# A two-helix minibinder against a DUF3850 domain, one variant at a time

## The surface the binder covers

The target is a DUF3850 domain-containing protein known from marine sediment metagenome sequence. The binder, a 65-residue minibinder, lies across a largely greasy surface where part of a helix, several strands and two loops come together. The structures and outcomes described here were all computed; nothing was measured.

Target sequence: MNHELKTWPFYFDEVLLGLKPFEYRENDRGFQPGHTLRLREWNPDRKEYTGRNIHLLITKFWNSIPGLPENYCIMAIRFLRFWEDT

Starting binder sequence: MSEEELNDLEEFLRESYIFFAKEDASDEQIDELEEVLKKLAKVFPQFNSVLEEVREYKRRRKERQ

Modelled complex:
Amino acid sequence: MNHELKTWPFYFDEVLLGLKPFEYRENDRGFQPGHTLRLREWNPDRKEYTGRNIHLLITKFWNSIPGLPENYCIMAIRFLRFWEDT
Amino acid sequence: MSEEELNDLEEFLRESYIFFAKEDASDEQIDELEEVLKKLAKVFPQFNSVLEEVREYKRRRKERQ
């Protein structure tokens, strides 16, 4: 299963440079190991997608973690590919 | 969460820290990792070890600036 996420440029660049081994966020989509993420870069000033995309694999998953917000999870992620819309 | 799941998470976050230190990760990435570790350590003391490593790394990095 693939999940699309709106992603601000600074965070998008960190992932693109291979500097982000995990995601920490609300599990609003039912994320699981083996699912993929499509990060769509969003320009908040222009209120539009830039056309840059990253595809990630979820390799590990932790949820319902005492001490963290109940609906939050931690996901180990692996970079698969980058592309730009045509 | 089982003890095994907690140990796996601790190992993963420690590996993430080691990677961040090696690659000279951004302040934003280090701060996010520290925040997660602080919250975990309040409930599970086993995370204090890696939390302190991250804090010491930040201290040393700031001294170089």

On the target, Phe10, Tyr11 and Glu14 lie on the helix. Phe22, Tyr24, Trp62, Ile74 and Ala76 form a strand surface rich in aromatic side chains, with Lys60 at its edge. One loop runs from Gly18 to Pro21, the other from Asn63 to Leu68.

The binder meets this surface with two helices. In the starting model, Leu9 and Phe12 of helix 1 lay against Trp62, while Phe19 and Phe20 reached the Gly18–Pro21 loop. On helix 2, Glu32 paired with target Lys20, Leu33 and Val36 faced Phe22 and Tyr24, and Leu40 and Val43 met the second loop. Each variant below is compared with the parent sequence, meaning the best design so far.

## From the interhelical loop into helix 2

The first variant carried S26P and Q29L. Together, these substitutions were expected to leave affinity for the target about intact, so the parent sequence stayed as it was. Ser26, in the loop between the helices, had hydrogen-bonded to target Glu14; Pro26 touched Leu19 instead. Gln29, at the start of helix 2, had used its side chain to hydrogen-bond to the backbone of Leu19. Leu29 gave that up but touched Glu14, Leu19 and Lys20. Perhaps the new nonpolar contacts offset the lost hydrogen bonds.

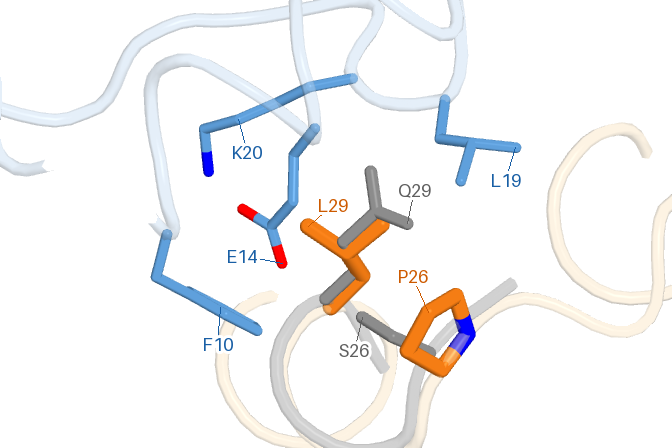
S26P and Q29L in the binder, with target residues Phe10, Glu14, Leu19 and Lys20; the old side chains are gray, the new ones orange and the target's residues blue. Throughout, dashed lines are the polar contacts of just the one model drawn; only those that persist from model to model count as bonds in the text.

The next variant combined Q29M with L33W. Carrying both, the binder was predicted to be severely impaired in binding relative to the parent sequence, and neither was kept. Met29 touched Glu14 and Lys20 but lost Leu19. Trp33, in the middle of helix 2, still met target Phe22, as Leu33 had. A likely problem is the bulk of tryptophan at a position already filled by leucine, though this pair cannot separate the two effects.

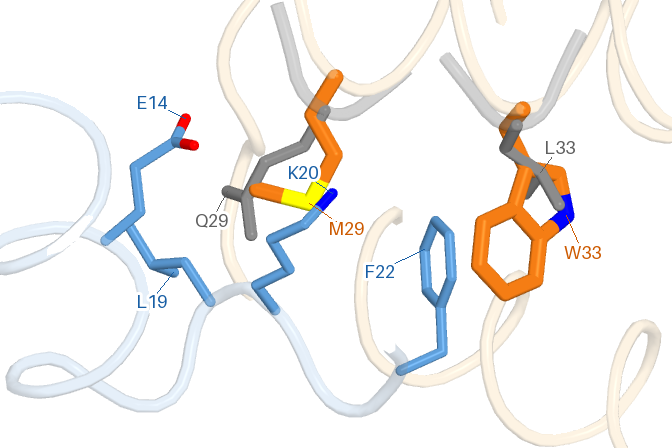
Q29M and L33W in the binder, near target residues Glu14, Leu19, Lys20 and Phe22.

Next came E5R with L33N. The model suggested that this variant would bind the target far less strongly than the parent sequence, which was retained. Residue 5, near the start of helix 1, kept its backbone hydrogen bond to Trp62, and the Arg5 side chain added one to the backbone of Phe61. Asn33 still touched Phe22, but a polar side chain suits that aromatic neighbor poorly, which may have outweighed the gain at residue 5.

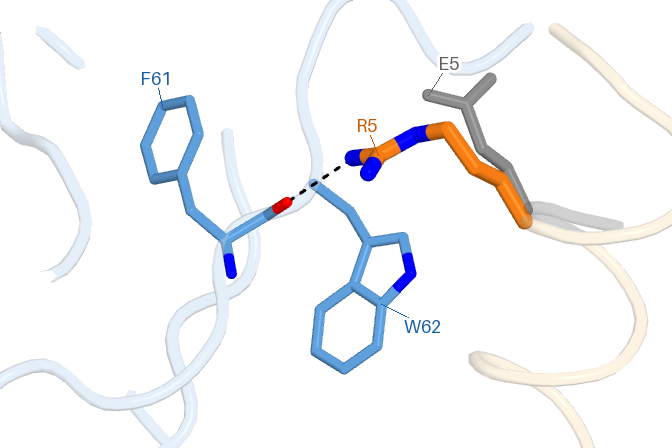
E5R in the binder, beside target residues Phe61 and Trp62.

V36I was tested alone. This substitution was expected to raise affinity for the target, and it was carried forward into the parent sequence. Val36, on helix 2, had touched Tyr24; Ile36 kept that contact and reached Phe22 as well. The extra carbon probably helped by covering more of this aromatic surface. Because nothing else changed, the predicted gain belongs to V36I itself.

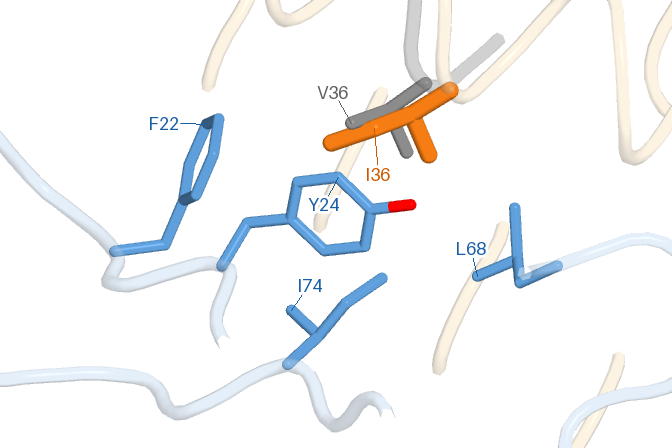
V36I in the binder, with target residues Phe22, Tyr24, Leu68 and Ile74.

## Around Phe10, Glu14 and Lys20

The following variant held E28M and E32S. With these substitutions the binder was predicted to be impaired in binding relative to the parent sequence, and both were dropped. Met28, near the start of helix 2, stayed against Phe10, just as Glu28 had. One turn further on, Glu32 had formed a salt bridge with target Lys20 and touched Tyr24; Ser32 made no steady contact. Loss of the charge pair is a plausible cause, but E28M was not tested separately.

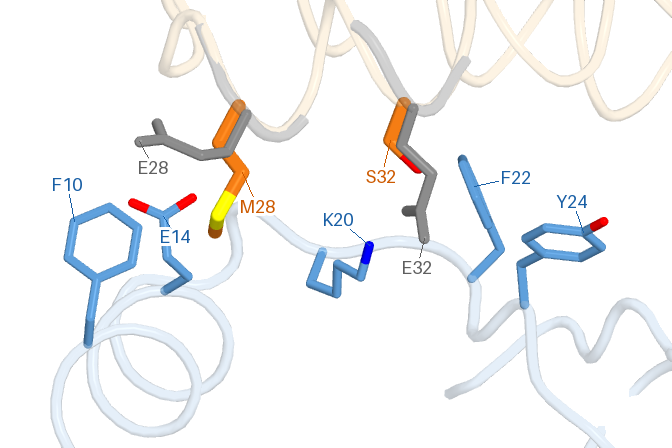
E28M and E32S in the binder, near target residues Phe10, Glu14, Lys20, Phe22 and Tyr24.

Q29M returned, now with L40I. It seemed from the model that this variant would bind the target more strongly than the parent sequence, and both substitutions were carried forward. Met29 met Tyr11, Glu14 and Lys20, giving up the contact and side-chain hydrogen bond that Gln29 had made to Leu19. Farther along helix 2, Ile40 kept Leu68 and added Ile65. The broader nonpolar contact may account for the gain, though its division between the two positions is unknown.

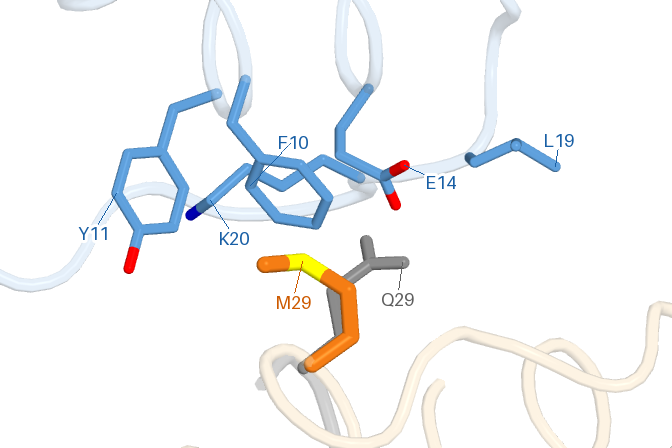
Q29M in the binder, with target residues Phe10, Tyr11, Glu14, Leu19 and Lys20.

F20W was then paired with E32L. These substitutions were expected to lower affinity for the target greatly, so the parent sequence was unchanged. Trp20, toward the end of helix 1, kept the contacts Phe20 had made with Pro21 and Phe22, touched Leu19 and added a side-chain hydrogen bond to that residue's backbone. Leu32 lost the salt bridge with Lys20 and had only a marginal contact with Tyr24. The lost charge pair may have contributed, but the contacts do not explain so large a drop.

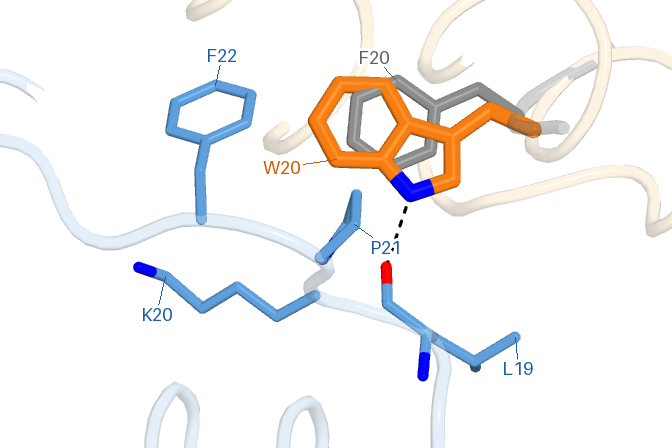
F20W in the binder, near target residues Leu19, Lys20, Pro21 and Phe22.

Another variant brought together E32D and I36K. Carrying them, the binder was predicted to be severely impaired in binding relative to the parent sequence, and neither was adopted. Asp32 kept the negative charge on a shorter side chain, yet lost steady contact with Lys20 and Tyr24. Lys36 touched Tyr24 and Leu68 but no longer Phe22. Placing a positive charge on this greasy surface was probably costly, although the change at residue 32 may also have mattered.

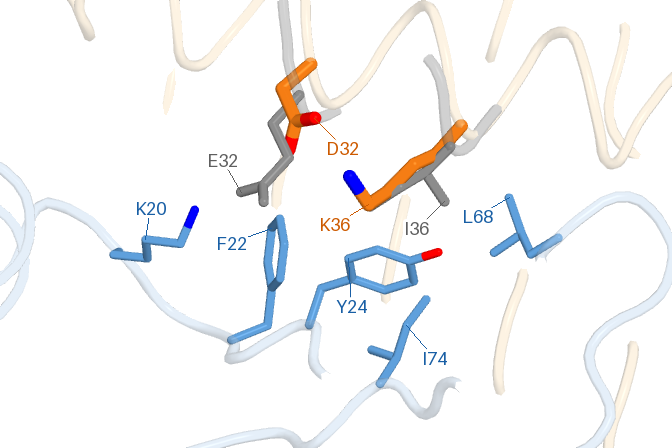
E32D and I36K in the binder, with target residues Lys20, Phe22, Tyr24, Leu68 and Ile74.

E28R and M29F followed. The prediction was that this variant would bind the target less strongly than the parent sequence, which again stood. Arg28 stayed against Phe10 and formed a salt bridge with target Glu14, but it also sat near the like-charged Lys20. Phe29 kept Lys20 and shifted to Pro21 and Phe22, leaving Tyr11 and Glu14. That exchange, or the repulsion near Lys20, could have offset the new salt bridge.

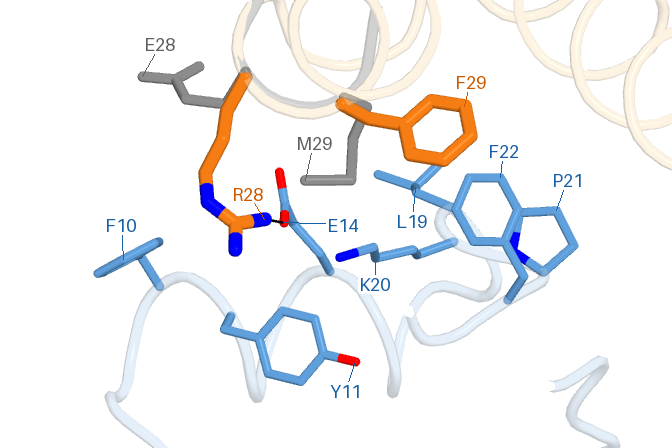
E28R and M29F in the binder, near target residues Phe10, Tyr11, Glu14, Leu19, Lys20, Pro21 and Phe22.

## The Gly18–Pro21 loop and the distant Pro66

F19W was combined with E23V, both near the end of helix 1. The pair was expected to leave affinity for the target roughly intact, and the parent sequence was kept. Phe19 had touched Gly18 and Leu19. Trp19 instead hydrogen-bonded through its side chain to the backbone of both residues and lay against Pro21. Val23 held the contact with Leu19 that Glu23 had made. The new hydrogen bonds may simply have replaced the contacts that were lost.

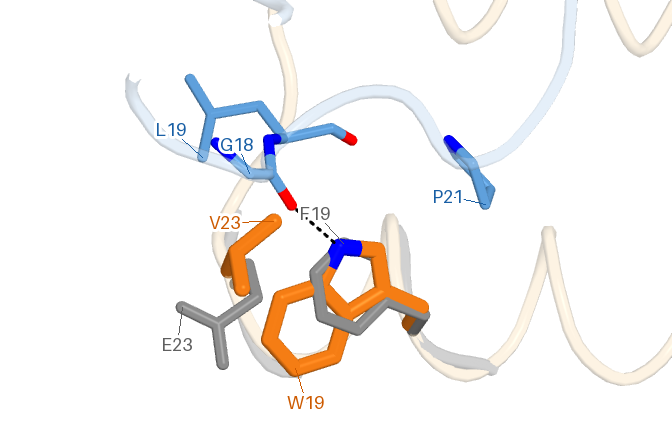
F19W and E23V in the binder, with target residues Gly18, Leu19 and Pro21.

The next substitutions were E23I and E32L. With them, the binder was predicted to be essentially unchanged in binding relative to the parent sequence, and they were not carried forward. Ile23 still touched Leu19. Leu32 lost the salt bridge with Lys20 and the contact with Tyr24 but reached Phe22. Nonpolar contact there may have compensated for the missing charge pair.

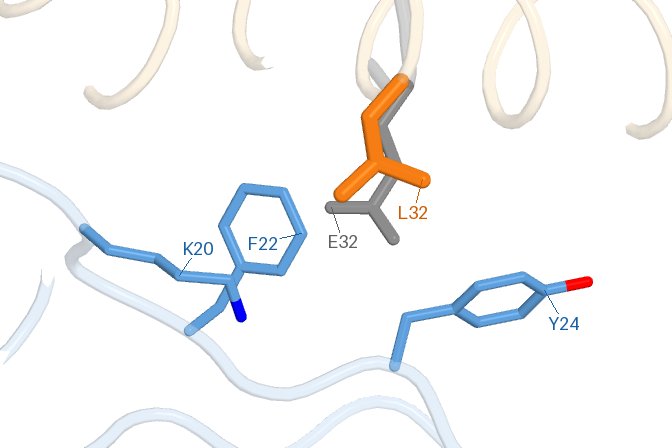
E32L in the binder, near target residues Lys20, Phe22 and Tyr24.

F19L came with F44E, at opposite ends of the interface. This variant was modelled as binding the target more strongly than the parent sequence, so both substitutions were carried forward. Leu19 touched Pro21 rather than Gly18 and Leu19 of the target. Glu44, in the loop after helix 2, remained against Pro66, as Phe44 had. These contacts do not clearly explain the improvement, and the two substitutions cannot be credited separately.

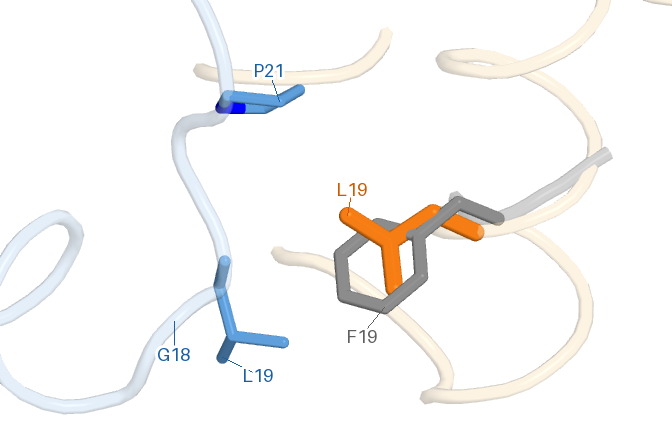
F19L in the binder, beside target residues Gly18, Leu19 and Pro21.

## The Phe22–Tyr24 surface and the Trp62 patch

L33Y and I36L altered neighboring turns of helix 2. They were expected to lower affinity for the target greatly, and the parent sequence stayed in place. Tyr33 gained firmer contact with Phe22, and Leu36 kept Phe22 and Tyr24 while adding Leu68. Elsewhere, Glu32 exchanged its salt bridge with Lys20 for a hydrogen bond to Tyr11. Tyrosine's extra bulk may have disturbed the fit, but the local contacts alone would not have foretold this result.

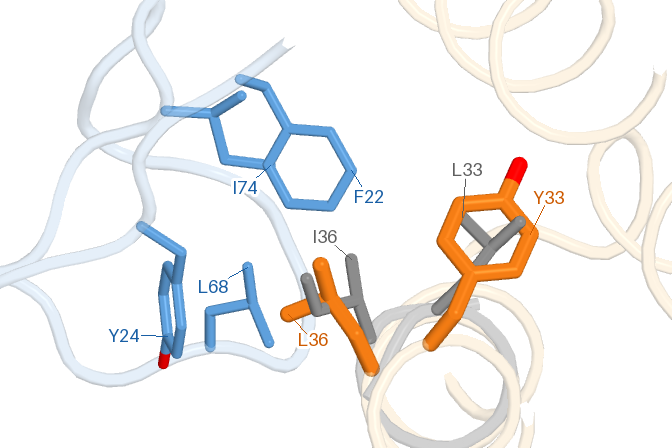
L33Y and I36L in the binder, with target residues Phe22, Tyr24, Leu68 and Ile74.

L9Q was joined by V43W. Carrying both, the binder was predicted to be severely impaired in binding relative to the parent sequence, and both were discarded. Leu9, on helix 1, had rested against Trp62, Ile65 and Ile74; Val43, near the end of helix 2, had met Pro66. No reliable placement emerged for the variant, so its new contacts cannot be read. Polar glutamine in a greasy pocket and bulky tryptophan near the loop are both plausible causes.

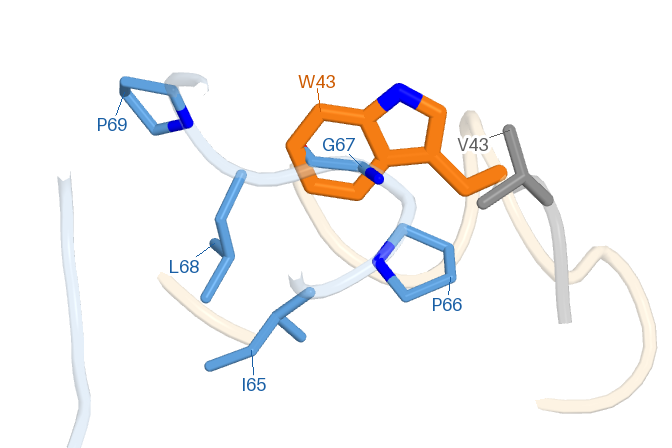
V43W in the binder, laid onto the earlier design's pose near target residues Ile65, Pro66, Gly67, Leu68 and Pro69.

## From Phe10 to the Ile65–Leu68 loop

L6F and E28K were introduced together. It seemed from the prediction that this variant would bind the target about as strongly as the parent sequence, which remained unaltered. Phe6, on helix 1, kept the contact with Pro66. Lys28 stayed on Phe10 and added Tyr11, while nearby Glu32 lost its salt bridge with Lys20 and turned to Tyr11. These gains and losses may have balanced.

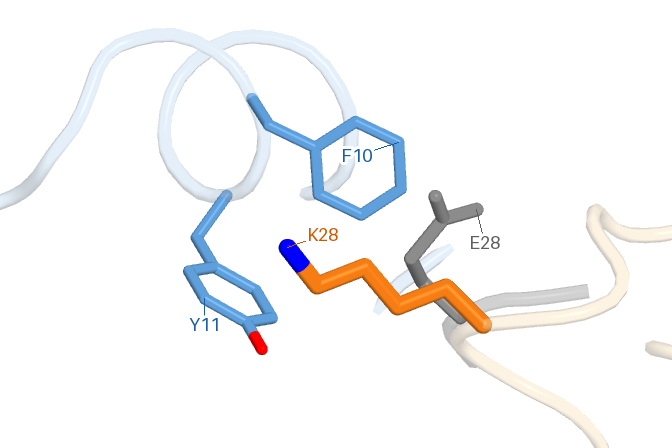
E28K in the binder, near target residues Phe10 and Tyr11.

L9I was paired with E32F. The two were expected to leave affinity for the target about intact, and neither entered the parent sequence. Ile9 preserved all three of Leu9's contacts, with Trp62, Ile65 and Ile74. Phe32 replaced the salt bridge to Lys20 with contacts to Phe22 and Tyr24. As with leucine at residue 32, greasy contact may have made up for the lost charge pair.

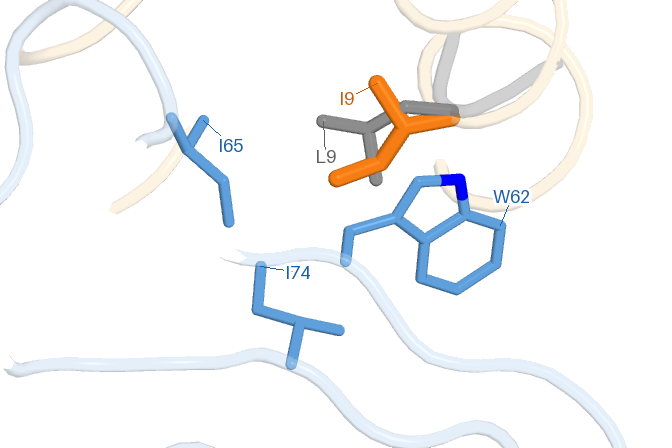
L9I in the binder, with target residues Trp62, Ile65 and Ile74.

F12Y and E44M came next. With these substitutions, the binder was predicted to be about unchanged in binding relative to the parent sequence, which was retained. Phe12, central on helix 1, had touched Phe22, Trp62 and Ala76. Tyr12 kept the last two, lost Phe22, and gained contact with Pro21 plus a side-chain hydrogen bond to its backbone. Met44 stayed against Pro66. The new polar contact may have offset the loss of Phe22.

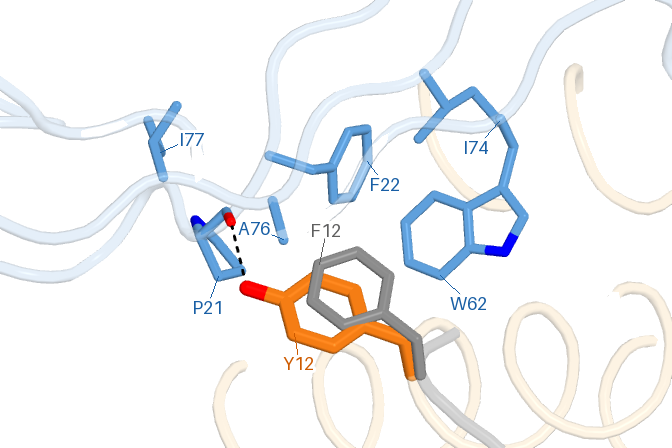
F12Y in the binder, near target residues Pro21, Phe22, Trp62, Ile74, Ala76 and Ile77.

I40L was tested with E44V. This variant was modelled as binding the target about as strongly as the parent sequence, so neither substitution was kept. Leu40 held Ile65 but lost Leu68, while Val44 remained on Pro66. Isoleucine and leucine are similar in size and greasiness, which may be why the exchange mattered little.

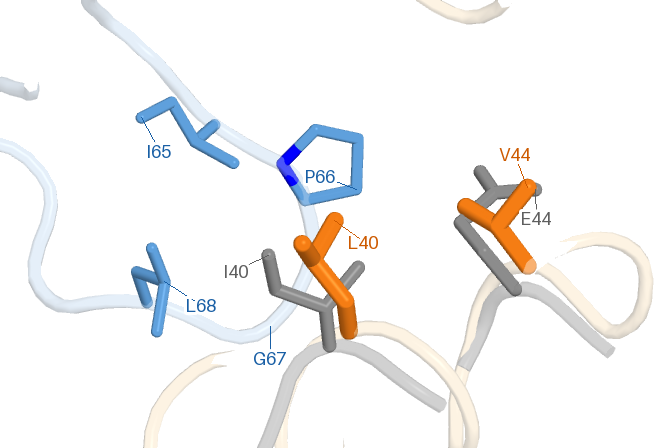
I40L and E44V in the binder, with target residues Ile65, Pro66, Gly67 and Leu68.

## The assembled interface

The best design overall was the variant that introduced F19L and F44E on top of V36I, Q29M and L40I. It was predicted to bind far more strongly than the starting design.

Final binder sequence: MSEEELNDLEEFLRESYILFAKEDASDEMIDELEEILKKIAKVEPQFNSVLEEVREYKRRRKERQ

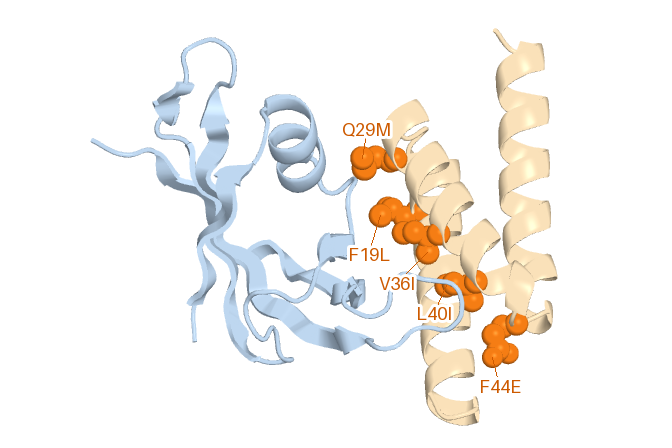
The whole final complex, with the target pale blue, the binder pale orange and the side chains that differ from the start shown as orange spheres.

## What this target wants from a binder

The predictions favor a continuous nonpolar face across both helices. On helix 1, residue 9 should be leucine or isoleucine against Trp62, Ile65 and Ile74, and residue 12 an aromatic, with phenylalanine or tyrosine both tolerated. On helix 2, isoleucine at residue 36 has the clearest support, since it was tested alone. Leucine at residue 33 is the safest choice: tryptophan, asparagine and tyrosine each appeared in much weaker variants, though always with a partner. Methionine at residue 29 and isoleucine at residue 40 arrived together in an improved design, and leucine also seemed acceptable at residue 40.

Around Lys20, glutamate at residue 32 offers a salt bridge, but it is not indispensable, because leucine and phenylalanine there each appeared in a variant that held its own. Serine and aspartate, which lost steady contact, appeared only in weaker ones. At the edges, leucine at residue 19 and glutamate at residue 44 came as a favorable pair whose shares remain unknown.

The predictions advise against a charge at residue 36. They also raise doubts, not settled by these paired tests, about tryptophan at residues 20 and 43 and glutamine at residue 9. A final caution is that added contacts or hydrogen bonds did not reliably bring a better prediction; the fit of the whole face seemed to matter more.